Designing a minibinder against a bacterial STAS domain

A protein surface that mixes oily side chains with charged and polar groups poses a chemical problem: a binder must cover the first without stranding the second away from water. Here that surface belongs to a bacterial STAS domain-containing protein, and the binder has 68 residues in three helices.

Target: MTEMFSVDVQEKDGGVVILRTHGYLNNLLGKEIISICEEKIEAGKTHFLIDFKDTQLVNSLGISILLEVIQKLQMVGGALGSFNLSPMVNKTFIIMGLDQYSNVFTDETEAVKAYLN

Starting binder: NDKEEERAKKFQALFEQKDDSKIEEVYDKVFDKYKEKLQKAKKSGNPELLKKVFEQFDIEFEKELESQ

In silico complex, binder last:
Amino acid sequence: MTEMFSVDVQEKDGGVVILRTHGYLNNLLGKEIISICEEKIEAGKTHFLIDFKDTQLVNSLGISILLEVIQKLQMVGGALGSFNLSPMVNKTFIIMGLDQYSNVFTDETEAVKAYLN
Amino acid sequence: NDKEEERAKKFQALFEQKDDSKIEEVYDKVFDKYKEKLQKAKKSGNPELLKKVFEQFDIEFEKELESQ
């Protein structure tokens, strides 16, 4: 239990994929996120949520990877959403425009409801 | 690359040692310094410029946190 970062993957009924991230969202964690997203997209998943409860900070490399994920999801008619943002992550999302290119939700319940069909 | 990954690992170890309140204090201090430059870059409509300014912010934030 000395991992500095990790991702727990949960698939909800209705096909929504939740990525519960732990640790600093930089290029290391970001590489894991995009790898999982690519795998799930190939398996037919289109709607993804990131739970930021245990990720308090994101840097420019992490943001670049999230923008790439958003673009990949747009290409398949899907979407990326996020919830439980810290104040620091929220500030970064707003200035980098992720709140315009993706959905930011208050909590998991709101997020899952938005992506259920 | 290996060099970026090594830096990321070193900073993550430092990050784990700091209190959350200290991290936020340093973040807000440096963010206040870069806020206008970031907003100006966003307003320009040039995503590469915005990315570069945010990279400058990252570098200064990490250096400042290391100095604490």

All structures and outcomes here are a model's predictions, plausible but untested by experiment. Substitutions are always in the binder, and each mutant is compared with the running best, initially the starting design.

1. Problem: Ala8 rests on target Leu28, and Phe54 on target Asn59, Ser60, Ile63, Thr92 and Met96. What does Ala8→Pro/Phe54→Ile do? Solution: The pair is computed to be strongly unfavorable. The model cannot place the binder reliably. Proline may disrupt the first helix, and isoleucine may underfill the ring's site.

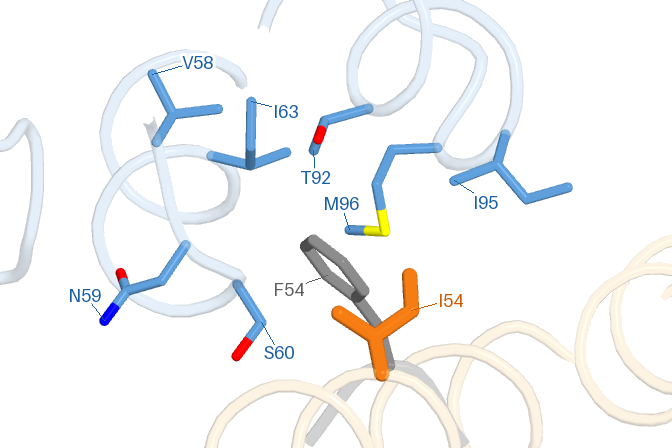
Phe54→Ile near target Ser60, Ile63 and Met96, with the old side chain gray, the new orange and target residues blue. Each close-up shows one of several predicted models, with close polar atoms joined by dashes; the discussion ignores those that don't recur across predictions.

2. Problem: Lys9 grazes target Met4 and Leu28; Tyr27 contacts target Leu57 and hydrogen-bonds to Thr92 and the Met88 backbone. How does Lys9→Gln/Tyr27→Arg fare? Solution: It is computed to be highly unfavorable. No dependable binding geometry emerges, perhaps because arginine brings charge into oily surroundings.

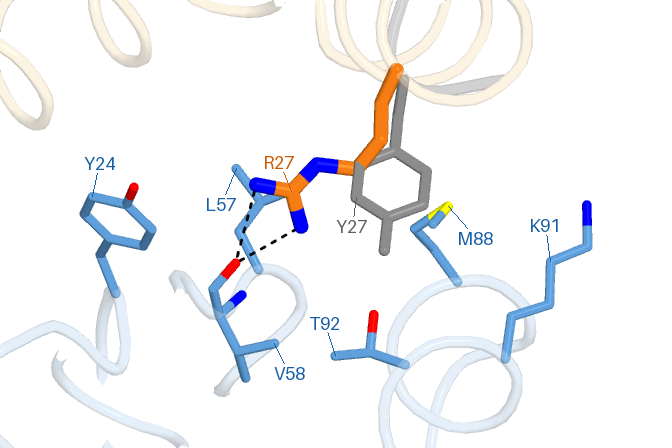
Tyr27→Arg near target Leu57, Met88 and Thr92.

3. Problem: Glu5 touches target Leu28 and salt-bridges to Lys31; Phe54 covers the patch around target Ile63. What follows from Glu5→Ser/Phe54→Ile? Solution: The change is computed to be very unfavorable. The bridge disappears, Ile54 retains only target Ser60 and Met96, and binder Leu50 leaves Met96. Either loss of charge or thinner packing could matter.

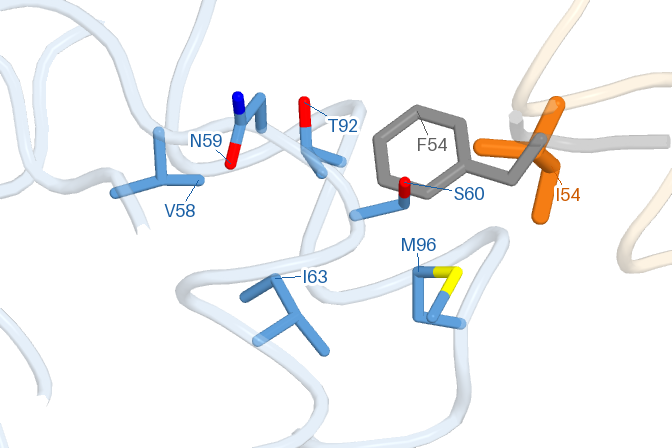
Phe54→Ile near target Ser60, Thr92 and Met96.

4. Problem: Asp28 salt-bridges to target Lys91; Lys42 touches target Ile95 and hydrogen-bonds to the Ile94 backbone. What about Asp28→Gly/Lys42→Pro? Solution: This is computed to be unfavorable. Both polar links vanish, despite new contacts along the first helix. Since glycine and proline both destabilize helices, the second helix may suffer.

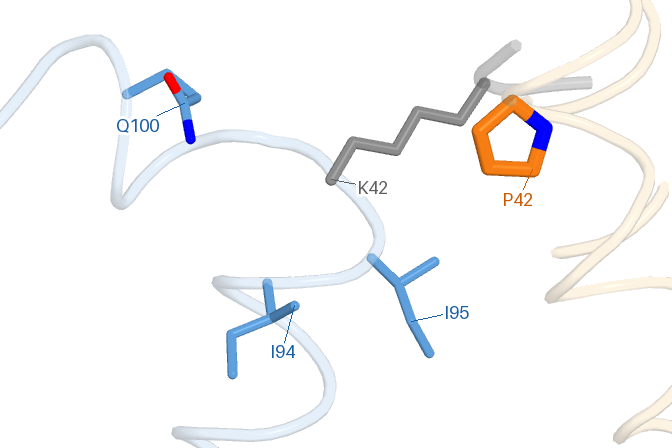
Lys42→Pro near target Ile94 and Ile95.

5. Problem: Gln12 lies against target Met4, and Phe15 against target Tyr24 and Leu57. How does Gln12→Asn/Phe15→Ile compare? Solution: The pair is computed to be favorable and becomes the running best. Asn12 hydrogen-bonds to target Asn26, while Ile15 keeps target Leu57, which binder Ile23 now also reaches. The shorter amide may fit better, though neither substitution is tested alone.

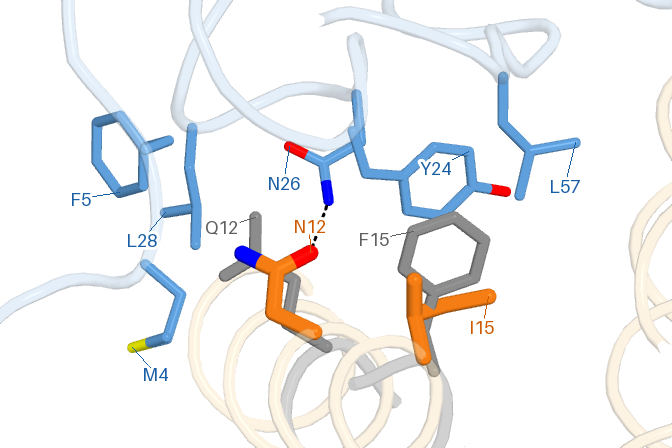
Gln12→Asn/Phe15→Ile near target Met4, Tyr24, Asn26 and Leu57.

6. Problem: Glu24 leans on target Met88, and Phe31 on target Lys91. What does Glu24→Asn/Phe31→Trp bring? Solution: It is computed to be neutral and is not kept. Asn24 holds its contact and Trp31 adds target Ile95, but binder Tyr27 loses a backbone hydrogen bond, possibly offsetting that.

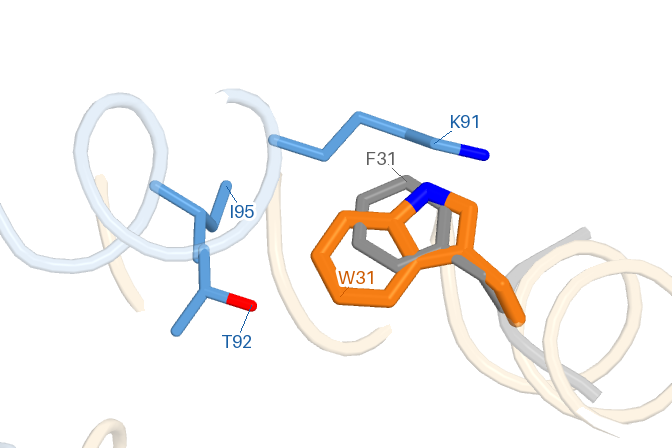
Phe31→Trp near target Lys91 and Ile95.

7. Problem: Phe61 sits against target Leu57. What happens with Phe61→Ile? Solution: The substitution is computed to be unfavorable. Ile61 makes no lasting contact, and binder Tyr27 loses its hydrogen bond to the target backbone. Isoleucine probably lacks the ring's reach.

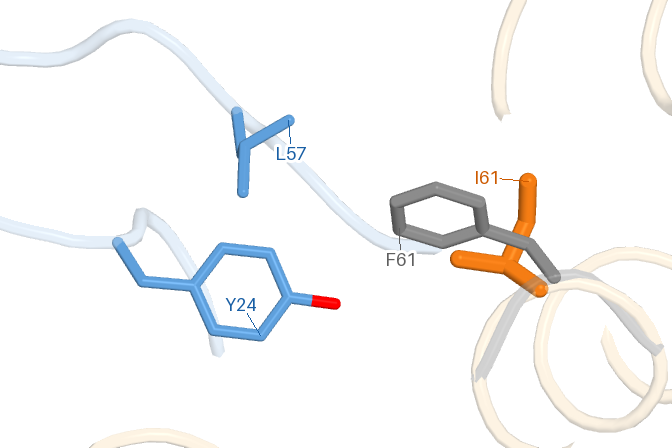
Phe61→Ile near target Tyr24 and Leu57.

8. Problem: Ile23 touches target Leu57, and Glu24 target Met88. How does Ile23→Phe/Glu24→Ile fare? Solution: The mutant is computed to be unfavorable. Both new residues meet target Met88 and Phe23 keeps Leu57, but binder Tyr27 loses Leu57, suggesting crowding.

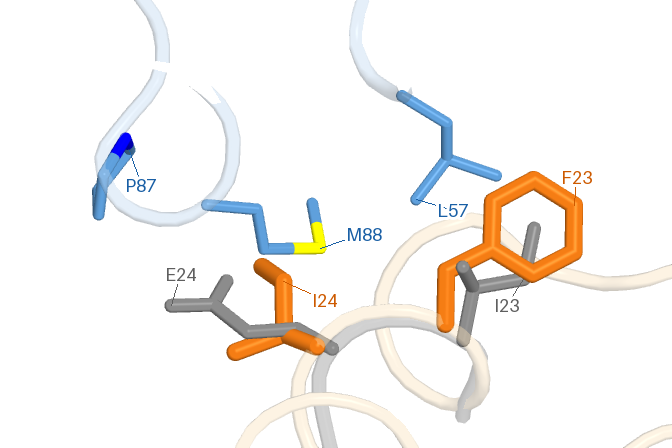
Ile23→Phe/Glu24→Ile near target Leu57 and Met88.

9. Problem: Asp19, in a loop, has no stable target contact; Asp28 pairs with target Lys91. What follows from Asp19→Pro/Asp28→Glu? Solution: The effect is computed to be negligible, and neither is kept. Pro19 stays off the interface and Glu28 preserves the salt bridge, so the chemistry hardly changes.

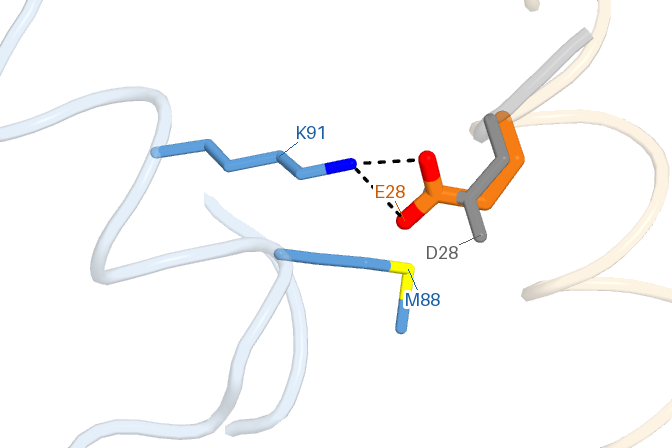
Asp28→Glu near target Met88 and Lys91.

10. Problem: Gln39 only brushes target Ile95 in the running best. What does Gln39→Leu do? Solution: It is computed to be neutral, so glutamine stays. Leu39 nestles against Ile95, but this contact is perhaps too peripheral to matter.

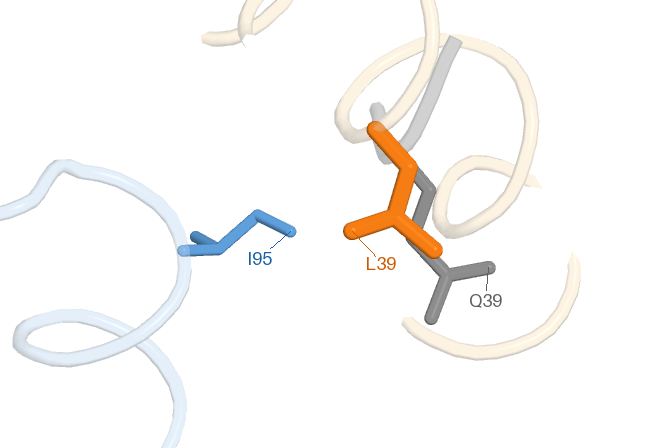
Gln39→Leu near target Ile95.

11. Problem: Phe54 spans target Asn59, Ser60, Ile63, Thr92 and Met96. How does Phe54→Trp compare? Solution: This is computed to be unfavorable. Trp54 gains target Ile95 but abandons Asn59 and Ile63. The larger ring probably cannot settle into the same space.

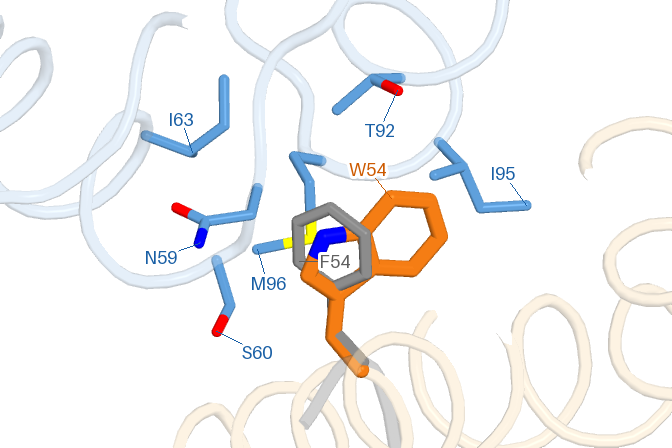
Phe54→Trp near target Asn59, Ile63, Ile95 and Met96.

12. Problem: Glu4 skims target Asn27 and Leu61. What about Glu4→Met? Solution: The change is computed to make little difference and is dropped. The methionine lies on target Leu61, a chemically suitable partner, but probably too near the rim to help.

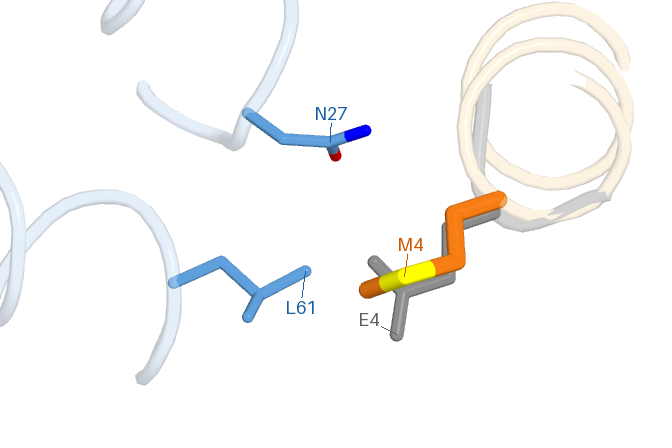
Glu4→Met near target Asn27 and Leu61.

13. Problem: Glu4 grazes target Asn27 and Leu61; Tyr27 engages target Leu57, Met88 and Thr92. What results from Glu4→Trp/Tyr27→Leu? Solution: The pair is computed to be strongly unfavorable. Trp4 makes a backbone hydrogen bond to target Asn27, but Leu27 retains only target Met88, and binder Phe61 also loses Leu57. Leucine may be too small, although tryptophan could contribute.

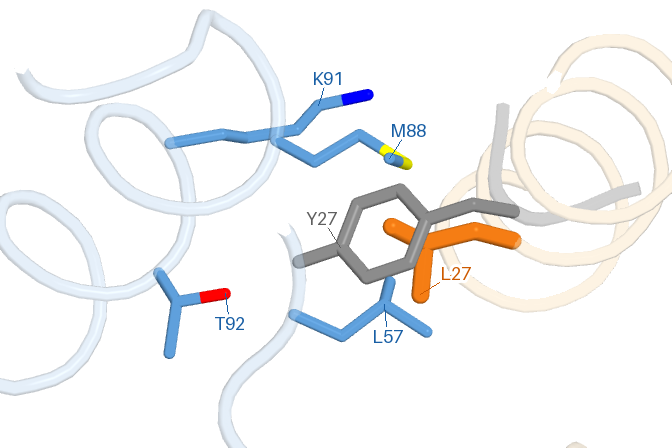
Tyr27→Leu near target Leu57, Met88 and Thr92.

14. Problem: Asp28 forms a salt bridge with target Lys91. How does Asp28→Phe fare? Solution: It is computed to be neutral and is not adopted. Phe28 covers target Pro87, Met88 and Lys91, and binder Phe31 gains Ile95. Packing may compensate for the lost bridge.

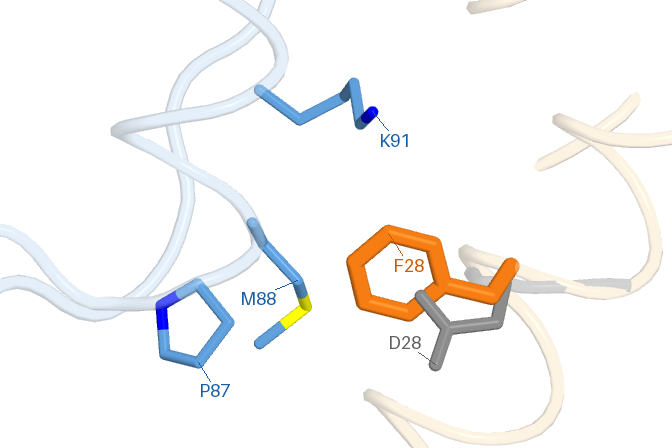
Asp28→Phe near target Pro87, Met88 and Lys91.

15. Problem: Glu16 rests on target Met4. What does Glu16→Asp do? Solution: The effect is computed to be negligible, so glutamate remains. Asp16 keeps the same charge and contact, suggesting that length matters little here.

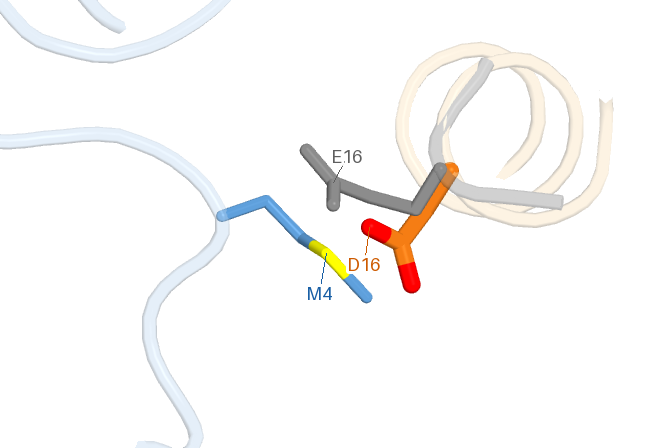
Glu16→Asp near target Met4.

16. Problem: Lys42 hydrogen-bonds to the target Ile94 backbone and touches Ile95. What follows from Lys42→Val? Solution: This is computed to be neutral, and lysine stays. Val42 loses the bond and merely grazes target Ile95, which binder Phe31 now meets. The bond appears dispensable.

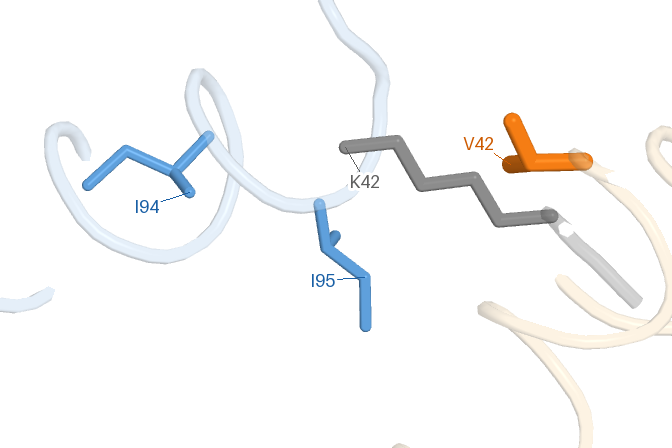
Lys42→Val near target Ile94 and Ile95.

17. Problem: Tyr27 lies on target Leu57 and Met88, hydrogen-bonding to Thr92 and the Met88 backbone. How does Tyr27→Phe compare? Solution: The substitution is computed to be favorable and joins the running best. Phe27 gives up both bonds but contacts target Leu57, Met88 and Lys91, while binder Phe31 gains Ile95. The ring seems to be what matters, and burying the hydroxyl may cost more than its bonds repay.

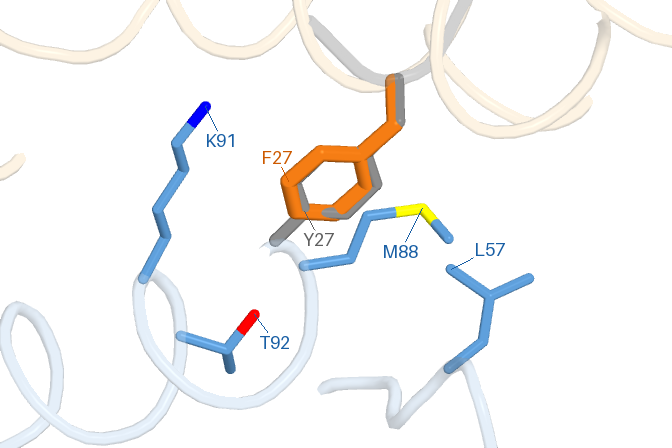
Tyr27→Phe near target Leu57, Met88, Lys91 and Thr92.

18. Problem: Lys9 brushes target Leu28, and Lys42 hydrogen-bonds to the target Ile94 backbone. What does Lys9→Leu/Lys42→Trp do? Solution: The pair is computed to be unfavorable. Leu9 settles on target Leu28, and Trp42 trades the bond for target Met96 and Gly97. These contacts do not explain the decline.

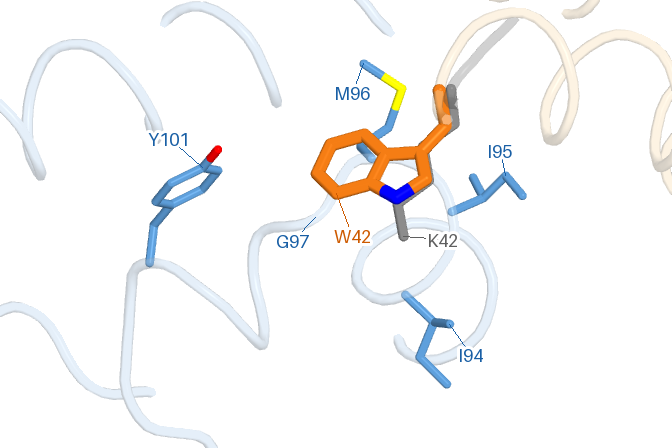
Lys42→Trp near target Ile94, Met96 and Gly97.

The overall best carries Gln12→Asn/Phe15→Ile/Tyr27→Phe. It is computed to be far more favorable than the start, with a confidently predicted interface.

Final binder: NDKEEERAKKFNALIEQKDDSKIEEVFDKVFDKYKEKLQKAKKSGNPELLKKVFEQFDIEFEKELESQ

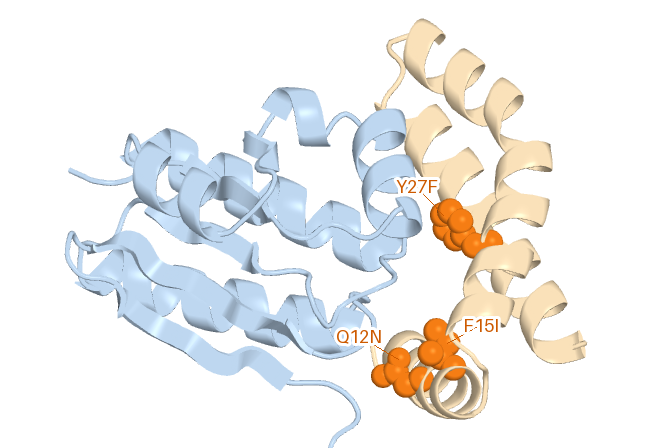
The final complex, with the target pale blue, the binder pale orange and the changed side chains as orange spheres.

The predictions favor an interface built on three binder phenylalanines: Phe27 across target Leu57, Met88 and Lys91, Phe54 in the patch around target Ile63 and Met96, and Phe61 on target Leu57. They also favor Asn12, which hydrogen-bonds to target Asn26, together with Ile15. Glu5 pairing with target Lys31 and Asp58 hydrogen-bonding to target Ser60 persist, though neither is tested alone.

Binder positions 4, 16, 28, 39 and 42 tolerate some change, but extra oily contact there brings no predicted gain. The predictions argue against shrinking the central rings or enlarging Phe54 and, less certainly because these come in pairs, against charge at 27, extra bulk at 23, and proline or glycine within helices.